# Variants of a minibinder against a GIY-YIG domain protein

The target is a GIY-YIG domain-containing protein from Gammaproteobacteria.

Target sequence: MQTTEDCWFLYMVRTASGALYTGITTDVARRFLQHQQGTGAKALRGKGPLTLVFQCPAGDRSRASKLEYRLKQQPRADKLRLVEQQPDNLLLWLTGQP

Starting binder sequence: DELKEALKEAVRRRMNRINNAILQRFLAEVEAALAKAGSGEEKARIEARAQDIQVLLIAMGQEKYRRLVRLIDQ

Predicted starting complex, target first:
């Protein structure tokens, strides 16, 4: 059992074809392993090799969910820019987007 | 207190930047190795090893990060 109040992370995975997947979790290593093994998200099954291309602390579950929703709404080009820029403050980066 | 929270935020941001940079550098080396691979078997071996190493790098970075935050809280 772990505390969930302020230990959530947002992360992005890239598939072999270059598709981007955004998620939140309390344990990025465990979740990434699940995706690699085909026991995670159905969208990622059979899409390996998978690459973790971004991660950041996201706070509690509520804040992480809001960040996830906002990032998922971004166009692919903006997500690729996020991956290239690797900002250390995702919330600040998102407030600079239209 | 306010100093502890400021230190924790700085650690969160810096350690996350370092962890992401390590992964990016590792992945660039994997891509270079795949480009030089002479067979599909060699590529599969490289990919399988890279997947194992990614998990370890992610887990190690998260553990170091958590340890530093706990130390500040003491």
């Amino acid at each position: 059992m772990q505390t969930t109040e302020d230990c959530w992370f947002l992360y992005m995975v890239r598939t072999a074809s270059g598709a981007l997947y955004t998620g939140i979790t309390t344990d990025v290593a465990r979740r990434f392993l699940q995706h690699q093994q085909g026991t995670g998200a159905k969208a990622l099954r059979g899409k390996g090799p998978l690459t973790l291309v971004f991660q950041c602390p996201a706070g509690d579950r509520s804040r992480a969910s809001k960040l996830e929703y906002r990032l998922k709404q971004q166009p692919r080009a903006d997500k690729l820019r996020l991956v290239e820029q690797q900002p250390d403050n995702l919330l600040l980066w998102l407030t600079g987007q239209p | 207190d306010e100093l502890k929270e400021a230190l924790k935020e700085a650690v969160r941001r810096r350690m996350n930047r370092i962890n992401n940079a390590i992964l990016q550098r590792f992945l660039a080396e994997v891509e270079a190795a795949l480009a030089k691979a002479g067979s599909g078997e060699e590529k599969a071996r490289i990919e399988a090893r890279a997947q194992d190493i990614q998990v370890l790098l992610i887990a190690m970075g998260q553990e170091k990060y958590r340890r530093l935050v706990r130390l500040i809280d003491q």

The structures and the effect of every mutation are computational predictions, not measurements.

## 1. Leucine 27 to glutamine and alanine 28 to arginine

In the binder's first helix, Leu27 rests against target Thr51, while Ala28 has no consistent target partner. Predicted binding is essentially unchanged, and the parent sequence stays. Gln27 still meets target Thr51 and Arg28 finds no lasting contact, suggesting that both positions accept a flexible polar side chain.

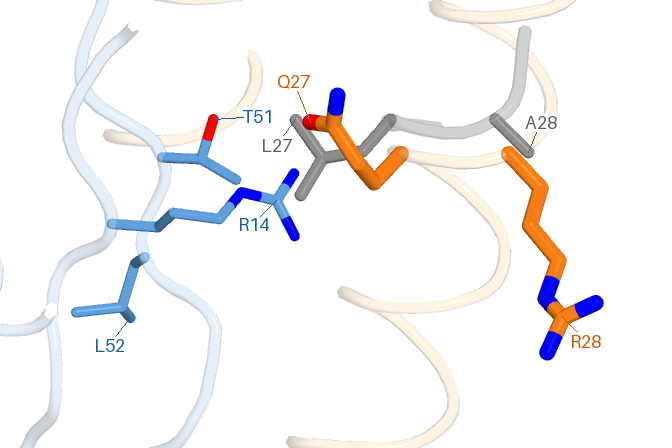
Binder Leu27 to Gln and Ala28 to Arg with target Arg14, Thr51 and Leu52, showing old side chains in gray, new ones in orange and target residues in blue. These views use one predicted model apiece and draw its polar contacts as dashes; the text follows the consensus of the predictions, so the two can differ.

## 2. Glutamine 24 to isoleucine and tyrosine 65 to tryptophan

Binder Gln24, in the first helix, contacts target Gln86, and Tyr65, in the second, lies against target Phe9. The mutant is expected to bind about as well as the parent sequence and is set aside. Both replacements keep those partners, so the extra hydrophobic surface appears to add little.

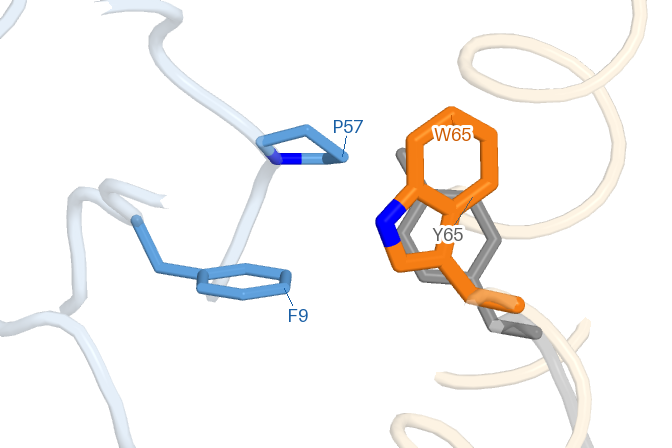
Binder Tyr65 to Trp, with target Phe9 and Pro57.

## 3. Arginine 12 to tyrosine and glutamine 54 to tyrosine

Arg12, in the binder's first helix, grazes target Asp6 and Pro57. Gln54, in the second, lies against target Phe32 and hydrogen-bonds to the backbone of target Leu50 and Leu52. Computed binding goes down, and the pair is dropped. The mutant cannot be placed reliably on the target. Tyrosine probably cannot reproduce the backbone bonds of the glutamine amide, although either mutation could be responsible.

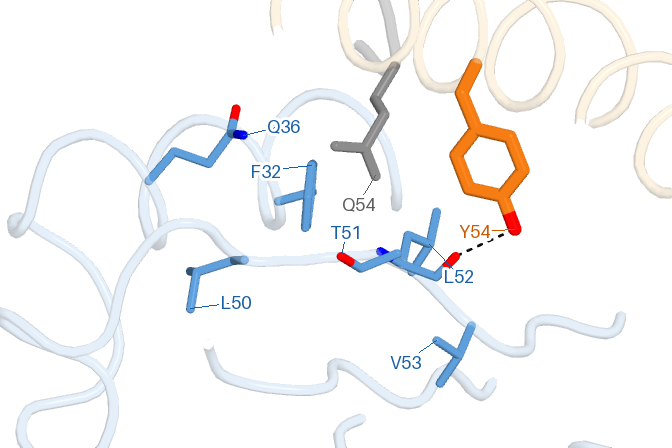
Binder Gln54 to Tyr, with target Phe32, Leu50 and Leu52.

## 4. Arginine 13 to histidine

Binder Arg13, in the first helix, makes marginal contact with target Asp88. Histidine leaves predicted binding about the same and is not retained. Its ring settles against the target loop at Asp88 and Asn89, but contacts lost elsewhere may offset this closer fit.

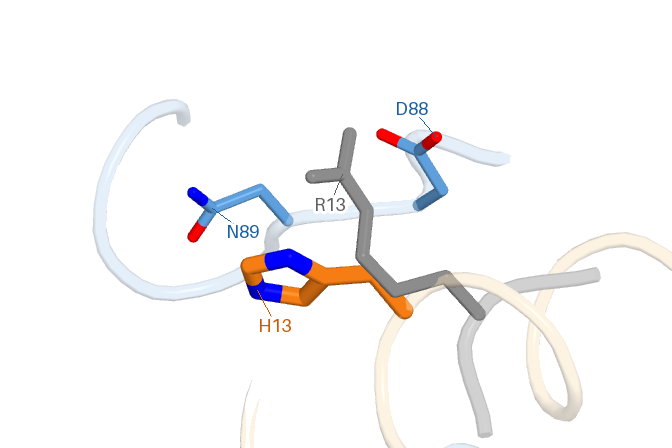
Binder Arg13 to His, with target Asp88 and Asn89.

## 5. Asparagine 19 to glycine

Asn19, in the binder's first helix, only brushes target Gln55. Computed binding holds roughly steady, and the parent sequence stands. Gly19 has no persistent target contact. Glycine generally destabilizes helices, but no net cost appears here, and the amide seems to contribute little in this parent sequence.

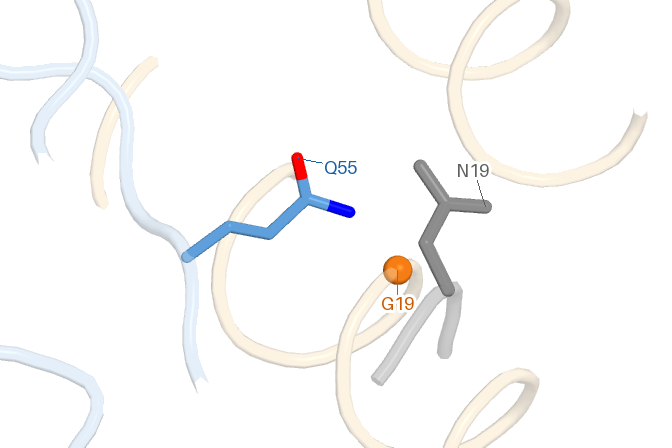
Binder Asn19 to Gly, with target Gln55.

## 6. Valine 55 to threonine

From the second helix, binder Val55 leans on Phe32 and Leu33 of a target helix. There is no appreciable change in predicted binding, so valine stays. The similarly shaped but more polar Thr55 gives up those contacts and just reaches target Ala29, which suggests that this packing is dispensable.

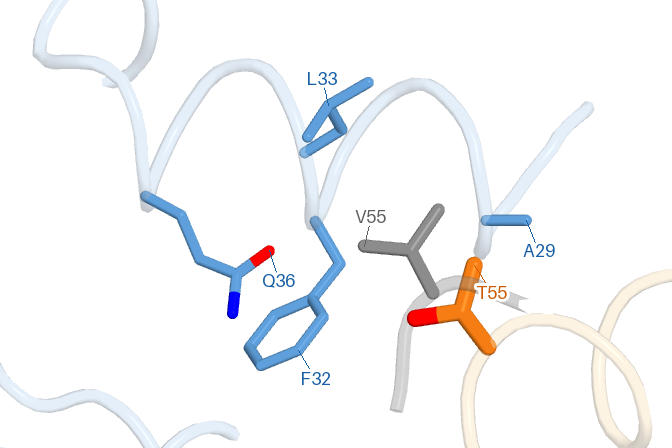
Binder Val55 to Thr, with target Ala29, Phe32 and Leu33.

## 7. Glutamine 24 to histidine

Binder Gln24 sits against Gln86 in a target loop. The mutant is expected to be a comparable binder and is not adopted. His24 keeps that contact and adds hydrogen bonds to target Gln86 and the backbone of target Val53. Such bonds may gain little because they replace bonds to water.

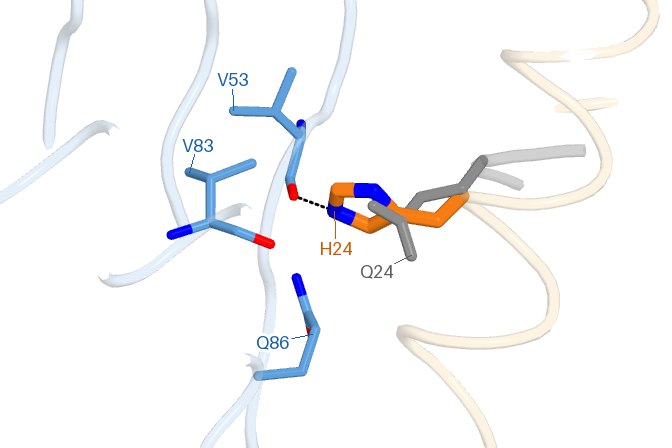
Binder Gln24 to His, with target Val53, Val83 and Gln86.

## 8. Leucine 23 to methionine and isoleucine 58 to lysine

Leu23, in the binder's first helix, lightly contacts target Leu52 and Gln55. Ile58, in the second, nestles among target Val28, Ala29, Phe32 and Leu52. Predicted binding is sharply reduced, and both mutations are discarded. No dependable bound arrangement emerges. Placing a charged lysine in a hydrophobic patch is the likeliest cause, though its effect is not separated from that of Met23.

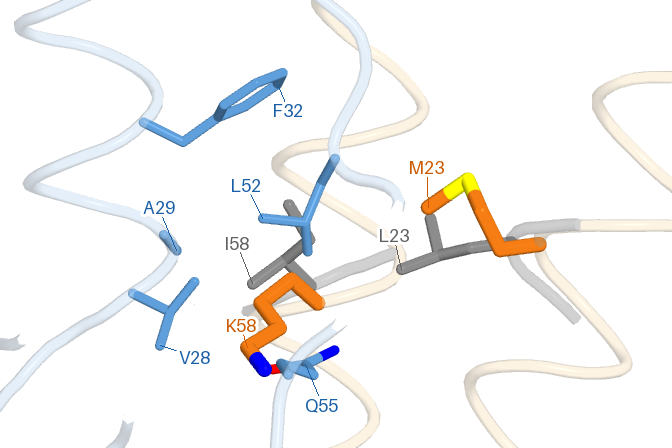
Binder Ile58 to Lys and Leu23 to Met, overlaid on the parent sequence's pose, with target Val28, Phe32, Leu52 and Gln55.

## 9. Glutamine 54 to tryptophan and valine 55 to phenylalanine

These binder neighbors both contact target Phe32. Gln54 also bonds to the target backbone at Leu50 and Leu52, and Val55 reaches target Leu33. This mutant is expected to be a weaker binder and is rejected. Its position on the target is uncertain. The large rings may crowd the interface while removing the amide's hydrogen bonds, but their separate effects are unknown.

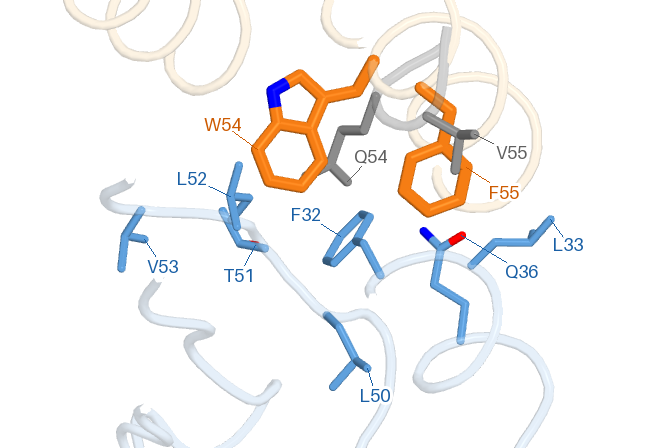
Binder Gln54 to Trp and Val55 to Phe, overlaid on the parent sequence's pose, with target Phe32, Leu33, Leu50 and Leu52.

## 10. Glutamine 51 to methionine

Binder Gln51, in the second helix, lies against target Gln36 and hydrogen-bonds to it through its own backbone. Computed binding hardly moves, and glutamine remains. Met51 preserves the packing without the hydrogen bond, so a flexible side chain of similar length seems sufficient in this parent sequence.

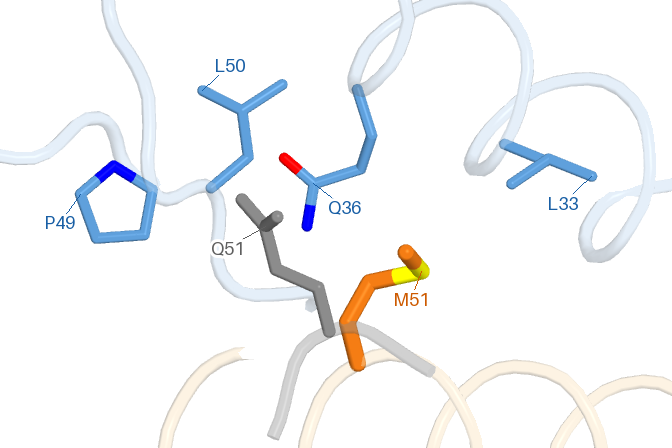
Binder Gln51 to Met, with target Gln36, Pro49 and Leu50.

## 11. Glutamate 47 to phenylalanine

Glu47, in the binder's second helix, contacts Pro49 in a target loop. With phenylalanine, predicted binding is effectively unchanged, and the mutation is not kept. Phe47 meets the same proline. Aromatic rings often stack well on proline, but this pairing seems to offer no net advantage.

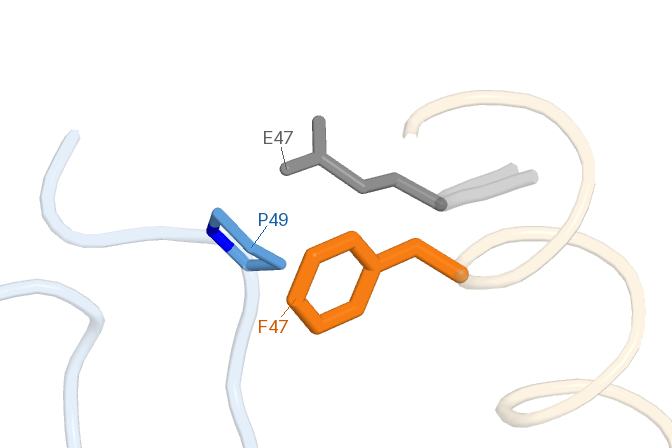
Binder Glu47 to Phe, with target Pro49.

## 12. Asparagine 16 to glutamate

Binder Asn16, in the first helix, lies along a target strand, touching Cys56 and Pro57 and hydrogen-bonding to the backbone of Gln55. Predicted binding is improved, and this mutant becomes the parent sequence.

Glu16 stays against target Cys56, reaches target Asp88 and bonds to the backbone of target Leu90. A carboxylate is a good acceptor for a backbone NH, which may explain the gain. Binder Lys8 also forms a salt bridge with target Asp6, but that bridge appears in several neutral mutants and is unlikely to be the cause.

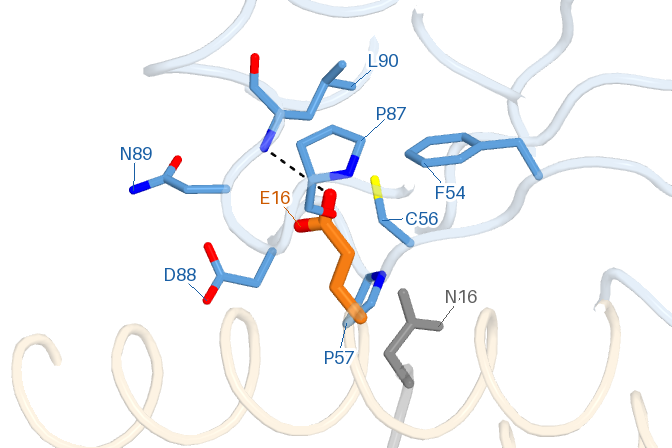
Binder Asn16 to Glu, with target Cys56, Pro57, Asp88 and Leu90.

## 13. Glutamate 47 to glutamine and tyrosine 65 to arginine

In the new parent sequence, binder Glu47 has no stable target contact. Binder Tyr65 touches target Cys7, Phe9 and Pro57 and bonds to the backbone of target Asp6. Computed binding goes up substantially, and both mutations join Glu16 in the parent sequence.

The binder shifts on the target, with Gln47 against target Pro49 and Arg65 against target Phe9. Binder Arg12 now reaches target Cys7, and binder Glu16 meets target Phe9 and Pro57. Arginine can interact favorably with an aromatic ring, and both mutations make the binder more positive, which may suit a site with several acidic residues. Neither mutation can be credited alone.

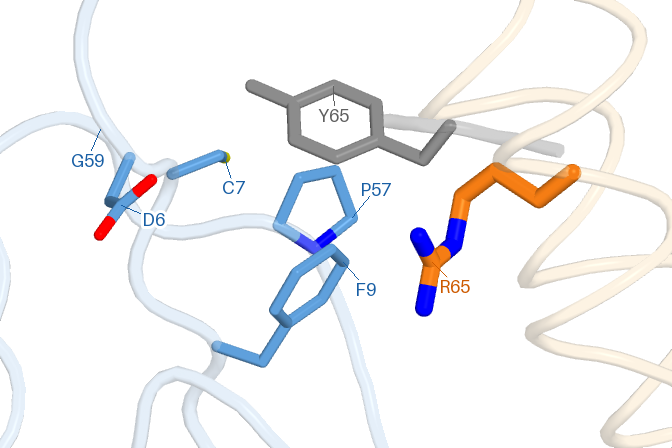
Binder Tyr65 to Arg, with target Asp6, Cys7, Phe9 and Pro57.

## 14. Leucine 27 to histidine

Binder Leu27 still rests on Thr51 in a target strand. The mutant is expected to be a much weaker binder, so leucine stays. The binder moves, bringing His27 against target Arg30 and separating binder Arg12 from target Cys7 and Pro57. Since glutamine is tolerated in mutant 1, albeit in an earlier parent sequence, the rigid ring is a more plausible problem than polarity alone.

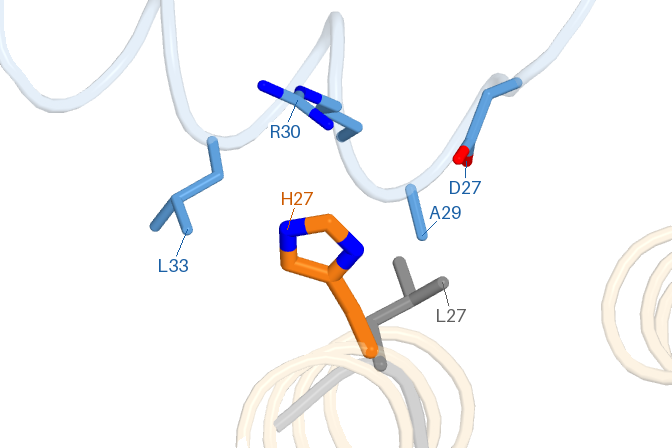
Binder Leu27 to His, with the old binder overlaid on the new pose beside target Asp27, Ala29, Arg30 and Leu33.

## 15. Glutamine 51 to histidine

Binder Gln51 now contacts target Gln36 and Pro49, with hydrogen bonds to Gln36 and the backbone of target Leu50. Histidine greatly reduces predicted binding and is rejected. The modelled complex is too uncertain to assign contacts. A shorter, stiffer side chain may fail to fit where glutamine does. Flexible methionine is tolerated in mutant 10, although this position is less engaged in that parent sequence.

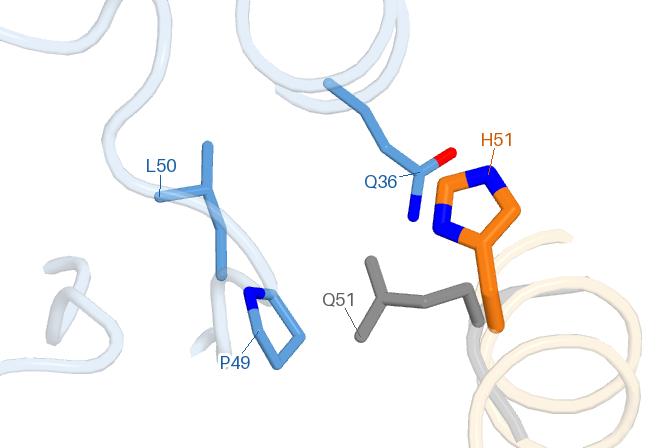
Binder Gln51 to His, overlaid on the parent sequence's pose, with target Gln36, Pro49 and Leu50.

## 16. Glutamate 16 to threonine

Binder Glu16 now lies against target Phe9, Gln55, Cys56 and Pro57 and hydrogen-bonds to Gln55. Computed binding goes up, and Thr16 replaces it in the parent sequence.

Threonine touches only target Gln55 and Pro57, but its neighbors gain contacts: binder Arg13 meets target Pro57, and binder Asn19 and Asn20 hydrogen-bond to target Gln55. The smaller residue probably lets the helix settle against the strand. Glutamate's advantage over asparagine may belong to the earlier arrangement, in which it reaches target Leu90.

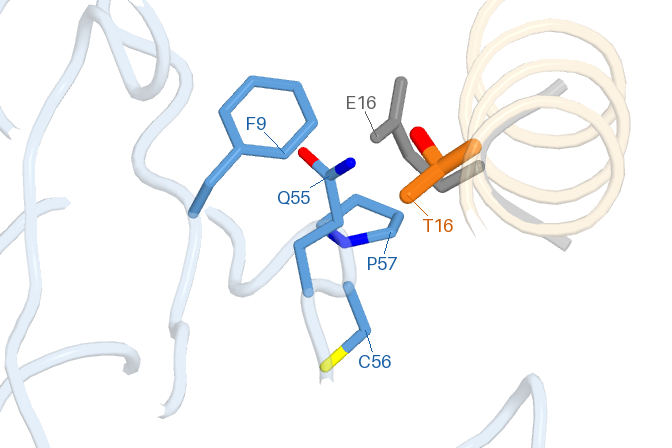
Binder Glu16 to Thr, with target Phe9, Gln55, Cys56 and Pro57.

## 17. Isoleucine 58 to phenylalanine

Binder Ile58 occupies the hydrophobic patch formed by target Val28, Ala29, Phe32 and Leu52. Predicted binding falls steeply, and isoleucine is retained. Phe58 remains on the patch but loses target Val28, and the backbone of binder Gln51 loses its bond to target Gln36. Hydrophobicity alone appears insufficient, with the larger, flat ring probably fitting less well than a branched chain.

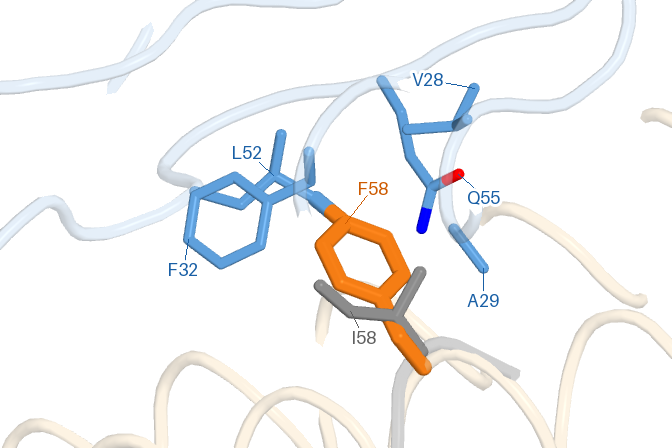
Binder Ile58 to Phe, with target Val28, Ala29, Phe32 and Leu52.

## 18. Glutamine 62 to leucine

Gln62, in the binder's second helix, hydrogen-bonds to target Asp27 and to the backbone of Val28 and Ala29 at the start of a target helix. A weaker binder is expected, and the parent sequence stands. Leu62 only skims target Asp27 and Ala29. Glutamine probably caps the exposed backbone NH groups of that helix, which a nonpolar side chain cannot do.

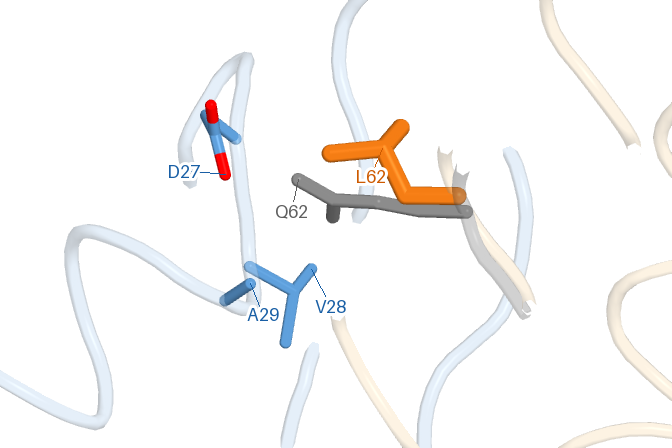
Binder Gln62 to Leu, with target Asp27, Val28 and Ala29.

## The best design and what the predictions favor

Mutant 16 is the best design overall, differing from the start by Thr16, Gln47 and Arg65. Its interface is modelled with confidence, and it is expected to be a much stronger binder than the starting sequence.

Final binder sequence: DELKEALKEAVRRRMTRINNAILQRFLAEVEAALAKAGSGEEKARIQARAQDIQVLLIAMGQEKRRRLVRLIDQ

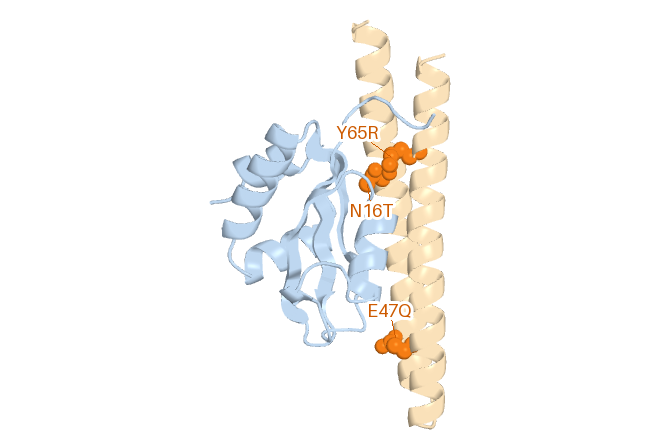
The whole final complex, with the target in pale blue, the binder in pale orange and side chains that differ from the start as orange spheres.

The predictions favor a compact hydrophobic contact flanked by amides that bond to the target backbone. On the binder's second helix, this means branched, aliphatic Ile58 against target Val28, Ala29, Phe32 and Leu52. Binder Gln51 and Gln54 engage the target backbone around Leu50 and Leu52, while binder Gln62 meets the start of the target helix. Gln47 and Arg65 are favored as a pair, beside target Pro49 and Phe9 respectively.

On the first helix, the final arrangement favors a small residue such as threonine at position 16, with Asn19 and Asn20 bonding to target Gln55 and Leu27 resting on target Thr51. Binder Arg12, Arg17 and Arg66 form salt bridges with target Glu5, Asp88 and Asp27 respectively, although their individual contributions are untested. Positions 13, 19, 24 and 28 accept the substitutions tried in the starting sequence, without benefit.

The predictions disfavor phenylalanine and probably a charge at binder position 58, histidine at 27 or 51, and leucine in place of the amide at 62. On the less direct evidence of paired mutations, large aromatic residues around positions 54 and 55 are also best avoided.